# Reshaping a nanobody against a phage WhiB-like protein

How does a small binder hold on to a surface where charged and oily side chains lie side by side? The target here was a WhiB-like iron-sulfur binding domain protein from an uncultured Caudovirales phage, and its largely helical site mixed lysines, arginines and acids with leucines and a phenylalanine. Covering the oily groups can pay, but burying a charge without a partner is costly.

Target sequence: MTLRQIERKYIELQEAIRNNDGVQCAELPSVFFPNDEPDPESRQVMVDVAKQICNDCPVKLRCFDYALSAGMHGIWGGTTYEERQKLKASS

Starting nanobody (VHH): QVQLVESGGGLVQAGGSLRLSCAASGITVSNYVMAWYRQDPGKQRALVARIITLDSITYDDSVKGRFTISRDNAKNTVHLQMNSLKPEDTAVYYCNAFDVTTPEHYWGQGTQVTVSS

Structure prediction before any mutation:
């Protein structure tokens, strides 16, 4: 995956967000970065909430695809960083 | 209940073309990673083509340039256009839908493709 290909995915994601009048996760950004939370039970709650928000998101797959390609940390497209690393290793 | 139903398989001469279709119900194909797999007798299923988005499509090297995966969101279908078919392409082809969130895979029943020399 080249940097130009990753940049194009970012541009397409931003276009999709704009065409859907934004995304709900912009209102709750902290729950999408569970590894910043020191308490393990609170981290799991953040993951669960973020996945629920992402499940109904109209740009879920583009969000997931970008994060997978770019190596993003945090929750993108309803997936954790650890889940995306696991998918890369198995494909 | 998720259901994937493949169609469009059959018998074709080498060099010919087929178009496989996968009709989905119980899911919206635009929300899933969609793929076609093939299975040879006595072997495990192997990835043929995968589409995450229009900008993220993967093909097995043996089919690059000959096969095209596409998604029709309005009809809730996924297709595999198979051109320049070879006897080696003979297999059962399966539609697959992957929910990245759960994660879970869903499979169709398969459709037979047979390419005669």
């Amino acid at each position: 995956m080249t940097l130009r290909q990753i940049e194009r995915k970012y541009i397409e994601l931003q276009e999709a967000i704009r065409n859907n009048d934004g995304v709900q996760c912009a209102e709750l950004p902290s729950v999408f970065f569970p590894n910043d939370e020191p308490d393990p039970e609170s981290r799991q709650v953040m993951v669960d909430v973020a996945k629920q928000i992402c499940n109904d998101c109209p740009v879920k797959l583009r969000c997931f695809d970008y994060a997978l390609s770019a190596g993003m940390h945090g929750i993108w497209g309803g997936t954790t960083y650890e889940e995306r690393q696991k998918l890369k290793a198995s494909s | 209940q998720v259901q994937l139903v493949e169609s469009g398989g059959g018998l074709v001469q080498a060099g010919g073309s087929l178009r496989l279709s996968c009709a989905a119900s119980g899911i919206t194909v635009s929300n899933y990673v969609m793929a076609w797999y093939r299975q040879d007798p006595g072997k495990q299923r192997a990835l043929v083509a995968r589409i995450i988005t229009l900008d993220s499509i993967t093909y097995d090297d043996s089919v690059k340039g000959r096969f095209t995966i596409s998604r029709d969101n309005a009809k809730n279908t996924v297709h595999l256009q198979m051109n320049s078919l070879k006897p080696e392409d003979t297999a059962v082809y399966y539609c697959n839908a992957f929910d990245v969130t759960t994660p879970e895979h869903y499979w169709g029943q398969g459709t037979q493709v047979t390419v005669s020399s």

All structures and binding outcomes here were computed, and none was measured in an experiment. Residues are numbered sequentially along each chain, without an antibody numbering scheme. Each variant was built from, and compared with, the best design so far.

## T53R

The binder's T53, in CDR2, packed against the target's R62 and D65 and hydrogen-bonded to D65. In our computational screen, T53R was predicted to weaken binding greatly. No reliable pose emerged, perhaps because arginine was too long for the space and brought positive charge beside the target's R62.

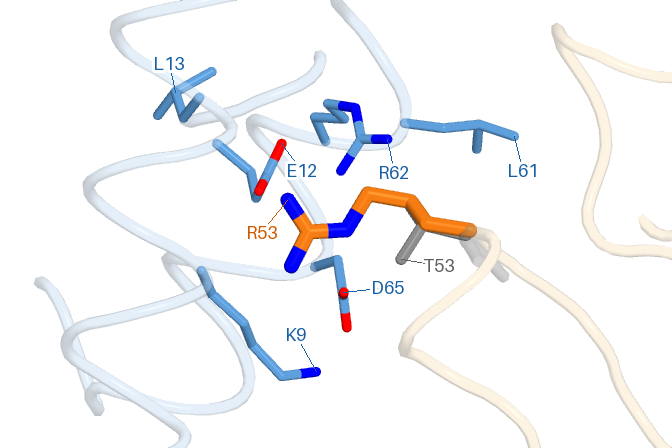
T53R overlaid on the earlier pose near target L61, R62 and D65, with the old side chain gray, the new one orange and target residues blue. Each close-up shows one of several predicted models, with close polar atoms joined by dashes; some don't hold up in repeat predictions, and the text doesn't count them.

## I52L and D99G

The binder's I52 (CDR2) rested on target F64 and D65, while its D99 (CDR3) grazed target K60. Carrying I52L and D99G, the nanobody was severely impaired in predicted binding and could not be placed with confidence. Leucine branches differently from isoleucine and glycine loosens a loop, so either swap could have been responsible.

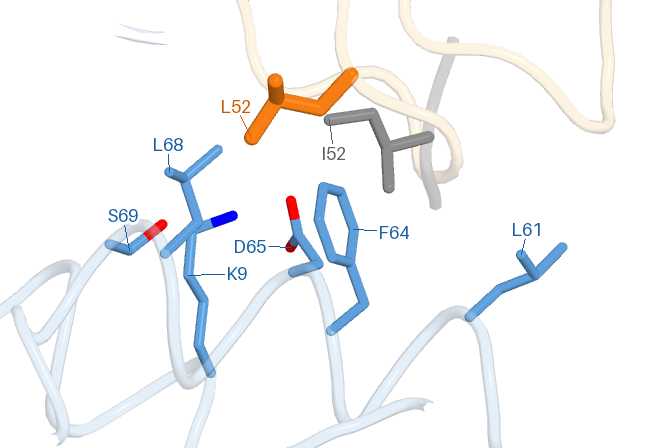
I52L beside target L61, F64, D65 and L68.

## N31D and I52T

The binder's N31, in CDR1, only brushed target K60 and L61, whereas its I52 leaned on target F64 and D65. N31D with I52T yielded a binder expected to grip far less firmly. Its pose was uncertain. Threonine may have offered the target's F64 too little oily surface, though the swaps were not separated.

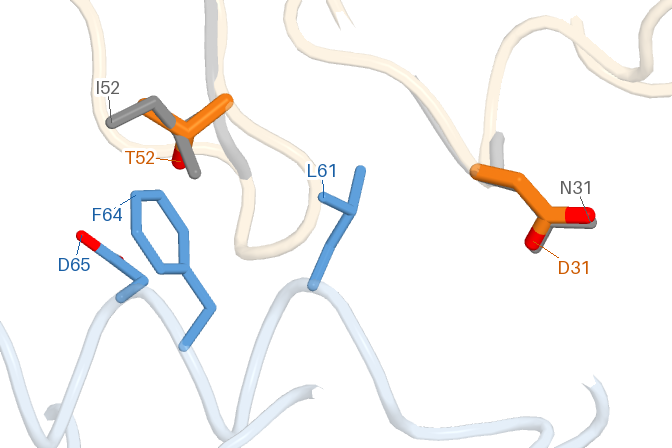
I52T and N31D overlaid on the earlier pose, with target L61, F64 and D65.

## S30P

The binder's S30 (CDR1) made glancing contact with target L61. The S30P variant was classified as neutral for predicted affinity and was not kept. Proline remained just as peripheral. Elsewhere, the binder's D55 gained packing on target E12 and its T53 lost hold of target D65, hinting that this hydrogen bond was dispensable.

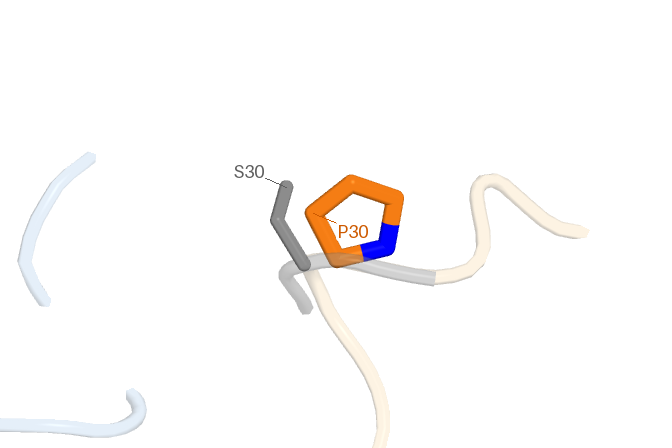
S30P, with no target residue close enough to draw.

## V33W and T53F

The binder's V33 (CDR1) lightly touched target L61 and F64, and its T53 sat against target R62 and D65. Together, V33W and T53F were predicted to weaken binding sharply. The model found no dependable pose, plausibly because one or both large rings crowded the target helix.

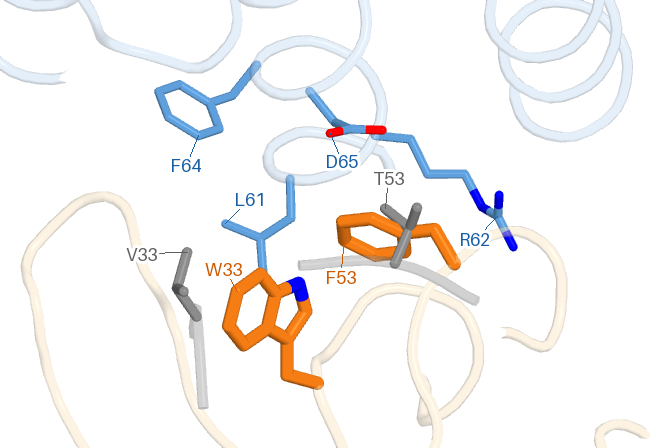
T53F and V33W near target L61, R62, F64 and D65.

## V29I and L54S

Neither the binder's V29 (CDR1) nor its L54 (CDR2) touched the target consistently. With V29I and L54S, modelled binding was badly impaired, and no pose was trustworthy. The contacts did not explain this, although residues outside an interface can still shape its loops.

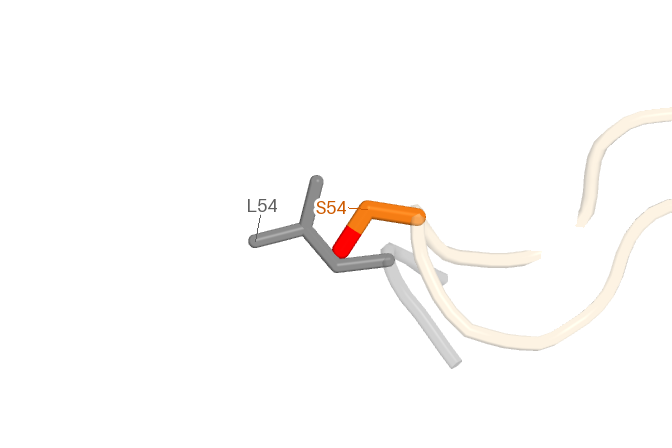
L54S, with no target residue within drawing range.

## S56N and T101P

The binder's S56 (CDR2) hydrogen-bonded to target K9 and D65. Its T101 (CDR3) packed on target K51 and made a backbone hydrogen bond to it. S56N with T101P gave a much looser predicted grip and no convincing pose. Proline restricts the backbone and lacks an amide hydrogen, while asparagine may have overshot the partners that serine reached.

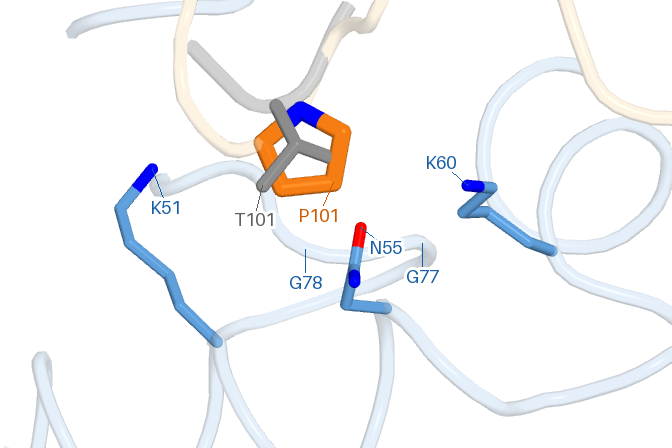
T101P near target K51, N55, K60 and G78.

## N31D and T53V

The binder's N31 skimmed target K60 and L61, and its T53 packed on target R62 and D65, hydrogen-bonding to the latter. The computed verdict on N31D with T53V was affinity-enhancing, and both swaps were carried forward.

The binder's D31 still made little contact, but V53 packed on target L61 and R62, and V100 gained packing on target K60. Valine keeps threonine's shape while trading a hydroxyl for a methyl, which probably suited the neighboring leucine. The new acid may also have helped near the lysine.

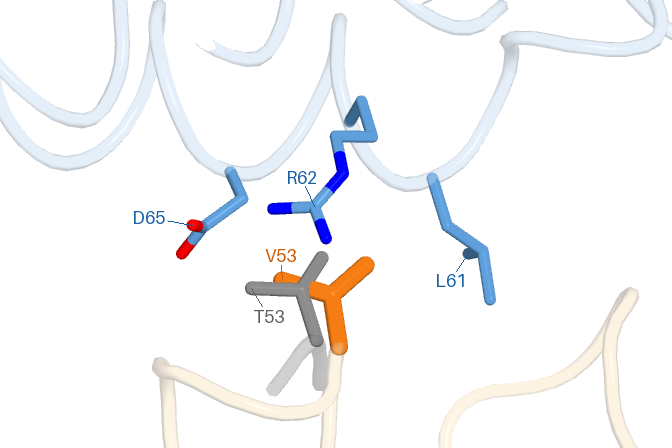
T53V with target L61, R62 and D65.

## S30N and V53S

The binder's S30 lay at the edge of target L61, while V53 packed on target L61 and R62. In the screen, S30N with V53S was predicted to weaken binding. The binder's N30 stayed marginal and S53 scarcely reached target R62, although I52 gained contact with target L61. Losing valine's packing was the likelier cause, suggesting that position 53 needed a compact, branched side chain.

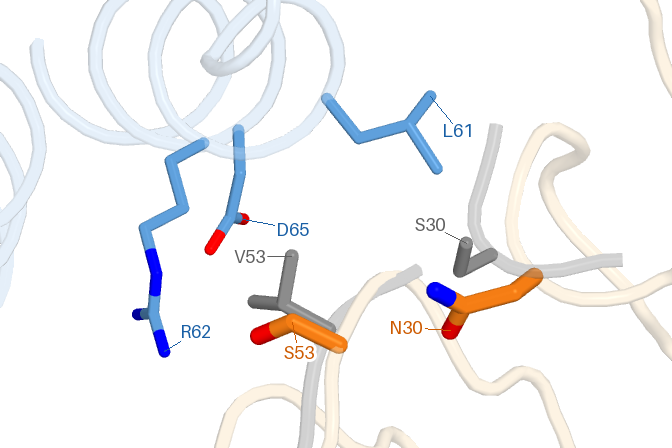
V53S and S30N with target L61, R62 and D65.

## D99E

The binder's D99 only just reached target K60. Carrying D99E alone, the nanobody was improved in predicted binding and became the best design so far. E99 formed a salt bridge with that lysine. Because the charge was unchanged, the gain probably came from reach: one extra methylene brought the carboxylate within pairing distance.

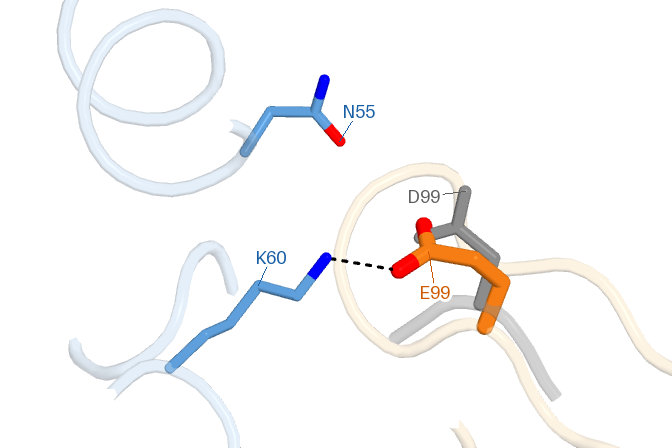
D99E beside target N55 and K60.

## S30F and D31Y

The binder's S30 and D31 both grazed target L61. S30F with D31Y yielded a binder modelled to hold less firmly. Neither ring found real packing: both brushed target L61, and the tyrosine also brushed K60. The variant apparently gave up an acid near a positive patch for little in return.

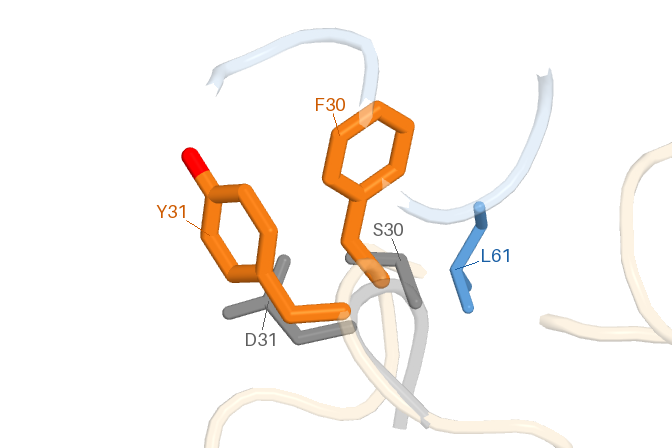
D31Y and S30F near target L61.

## I52L and V100R

The binder's I52 lay on target F64 and D65, and its V100 (CDR3) nestled among target K60, L61, F64 and T79. I52L with V100R was classed as strongly reducing predicted affinity, with no credible pose. Arginine likely forced bulk and positive charge into a partly oily niche beside a lysine. However, I52L had also appeared in an earlier steep loss and could share the blame.

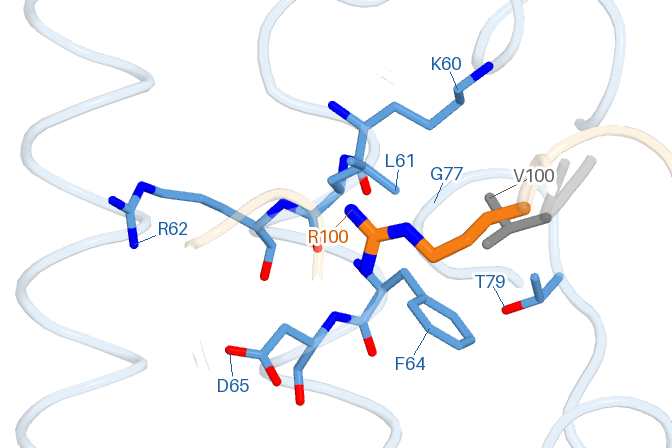
V100R overlaid on the earlier pose among target K60, L61, F64 and T79.

## V33E and T101H

By now the binder's V33 packed on target F64, and T101 still held target K51 through packing and a backbone hydrogen bond. V33E with T101H was predicted to weaken binding drastically, leaving the pose unresolved. A carboxylate against phenylalanine would be poorly solvated, and histidine's ring may not have fitted where threonine did.

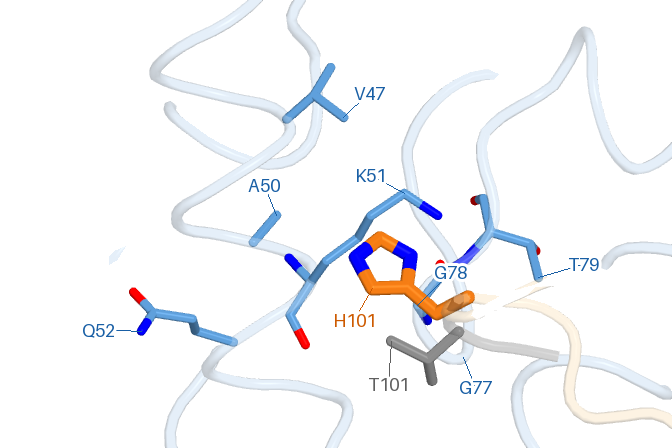
T101H overlaid on the earlier pose near target K51, G77, G78 and T79.

## D55Y and T58K

In CDR2, the binder's D55 formed a salt bridge with target R62 but sat near the like charge of target E12. Its T58 had no steady contact. With D55Y and T58K, computed binding improved, and both were kept.

The binder's Y55 packed on target K9 and E12, and K58 hydrogen-bonded to target S91, while V53 lost packing on target R62. Tyrosine plausibly relieved repulsion and covered the carbon stems of two charged side chains, though the lysine may have contributed too.

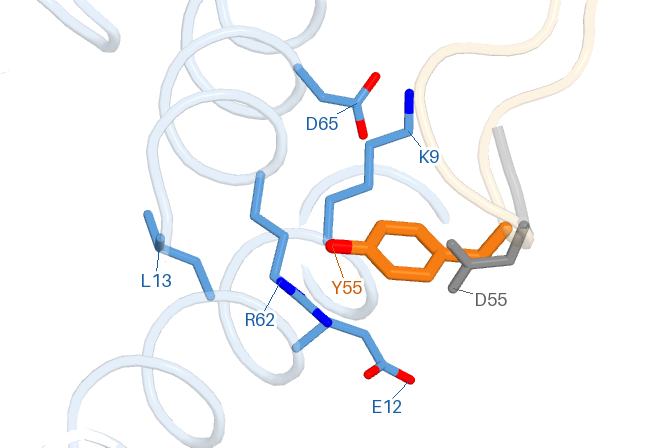
D55Y among target K9, E12, L13 and R62.

## Y55I and F98Y

The binder's Y55 rested on target K9 and E12, and its F98 (CDR3) on target L87. Y55I with F98Y produced a far weaker predicted grip.

Yet I55 packed on target R8, K9 and E12, and Y98 still met target L87. The binder's R50 replaced K58 as hydrogen-bond partner to target S91, and T101 gained a bond to the backbone of target G77. These contacts did not account for so large a loss.

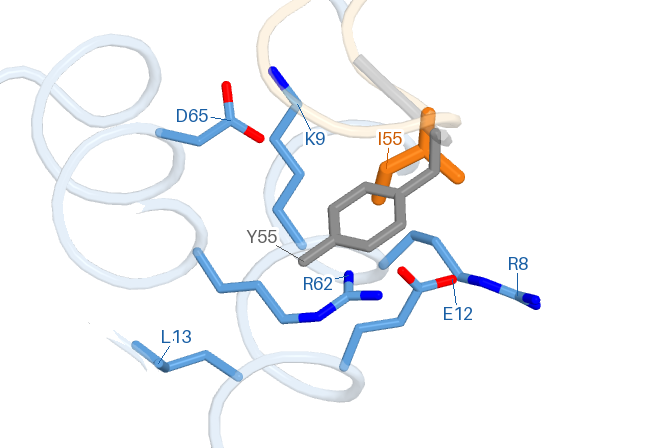
Y55I near target R8, K9 and E12.

## Y32R and L54E

The binder's Y32 (CDR1) made slight contact with target L61, and its L54 had no lasting partner. Y32R with L54E was classified as enhancing predicted affinity and became the best design so far.

The binder's R32 sat near the like-charged target K60, and E54 stayed out of contact, so the benefit was probably indirect. Its D31 now formed a salt bridge with target K60, and T101 packed on and hydrogen-bonded to target N55. Meanwhile T101 stopped packing on target K51, and the binder's K58 lost its bond to target S91.

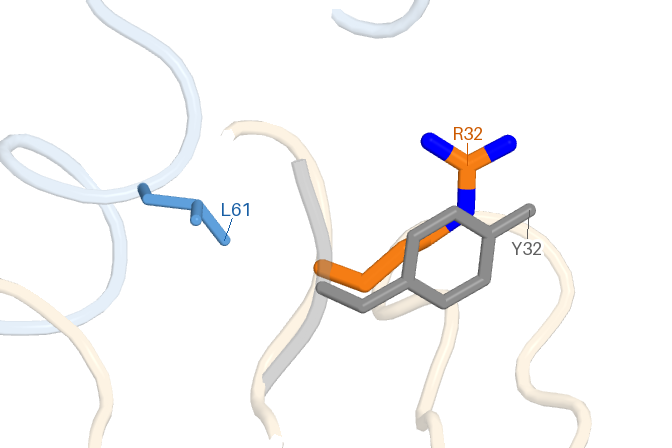
Y32R near target L61.

## K58E and T101I

The binder's K58 now merely grazed target S91. Its T101 hydrogen-bonded to target K51 and N55 and packed on target N55 and G78. K58E with T101I was predicted to leave binding about unchanged, and neither was adopted.

The binder's E58 had no steady contact. I101 kept the backbone bond to target K51 and packed on target C54, N55, K60 and G78, perhaps offsetting the lost bond to N55. Elsewhere, the binder's Y55 and P103 gained packing on target R62 and E83 respectively, while V100 left target T79 and R32 no longer crowded target K60.

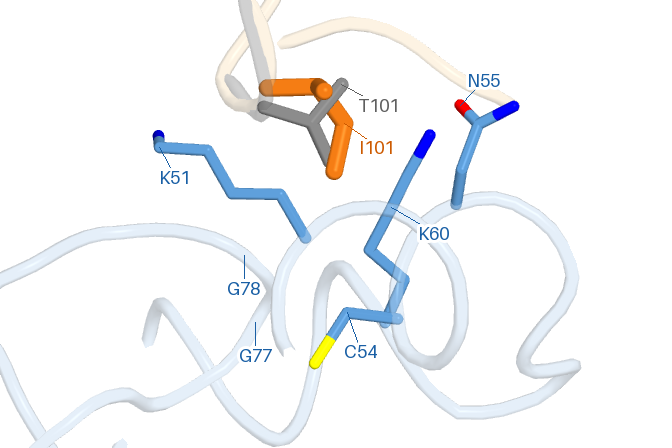
T101I among target K51, C54, N55, K60 and G78.

## E54K and Y55S

The binder's E54 had no regular partner, while Y55 covered target K9 and E12. Carrying E54K and Y55S, the nanobody was impaired in modelled binding. K54 stayed unengaged, S55 hydrogen-bonded to target E12, and the binder's V100 lost packing on target L61. One hydrogen bond seemingly could not replace the ring, although the charge reversal may also have hurt.

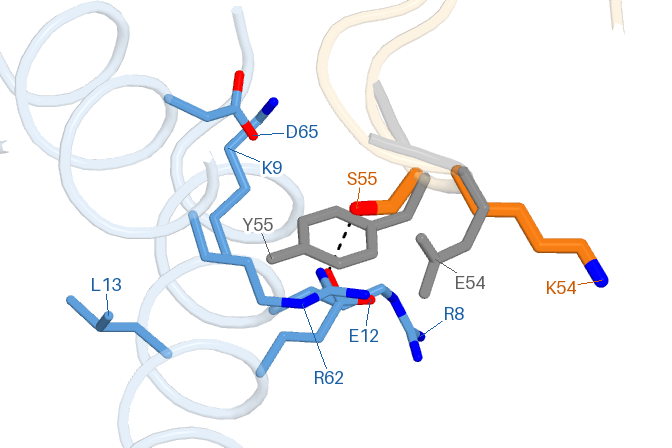
Y55S and E54K near target R8, K9, E12 and R62.

## S30M and Y55R

The binder's S30 brushed target L61, and Y55 lay across target K9 and E12. S30M with Y55R yielded a binder expected to grip less firmly.

M30 remained peripheral. R55 packed on target R8 and E12 and formed a salt bridge with E12, but approached R8's like charge. The binder's E54 paired with target R62, while V100 lost target L61. Repulsion and lost packing may have outweighed the new salt bridges.

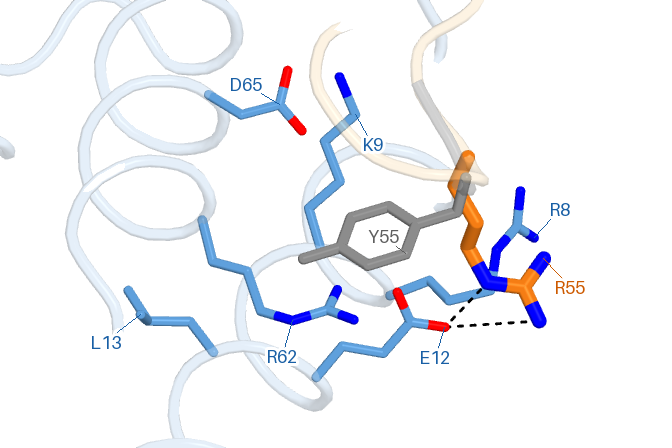
Y55R beside target R8, K9 and E12.

## The resulting nanobody

The best design overall carried N31D, Y32R, T53V, L54E, D55Y, T58K and D99E. It was predicted to bind far better than the starting nanobody, with a confidently modelled interface.

Final sequence: QVQLVESGGGLVQAGGSLRLSCAASGITVSDRVMAWYRQDPGKQRALVARIIVEYSIKYDDSVKGRFTISRDNAKNTVHLQMNSLKPEDTAVYYCNAFEVTTPEHYWGQGTQVTVSS

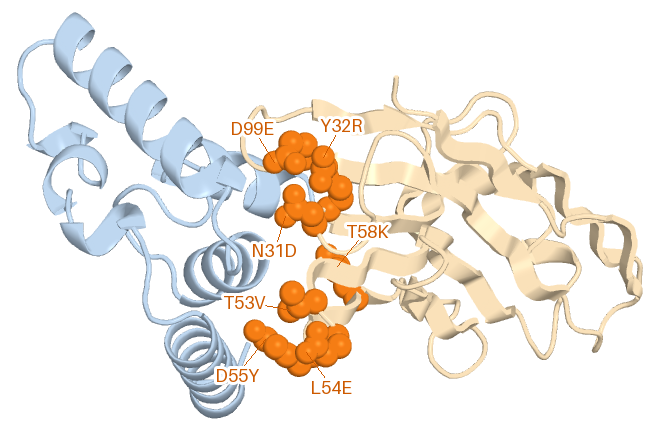
The whole final complex, with the target pale blue, the binder pale orange and side chains that differ from the start as orange spheres.

## What this target wants

The predictions favored compact, branched hydrophobic residues at the center, with the binder's V33, I52, V53 and V100 covering the target's L61 and F64 between them. Around that core, they favored acids at binder positions 31 and 99 facing target K60, with glutamate supplying the reach at 99. Tyrosine appeared best at binder position 55, across target K9 and E12, where mixed charges may disfavor either sign.

The favored designs also retained the binder's S56 for hydrogen bonds to target K9 and D65, and its F98 against target L87. At binder position 101, threonine or isoleucine preserved the backbone bond to target K51.

The predictions argued against bulky or charged residues in the core, shrinking binder position 53 to serine, and proline or histidine at 101. No swap at binder position 30 found useful contact. Most swaps came in pairs, so the clearest single-residue evidence was for glutamate at 99 and against arginine at 53.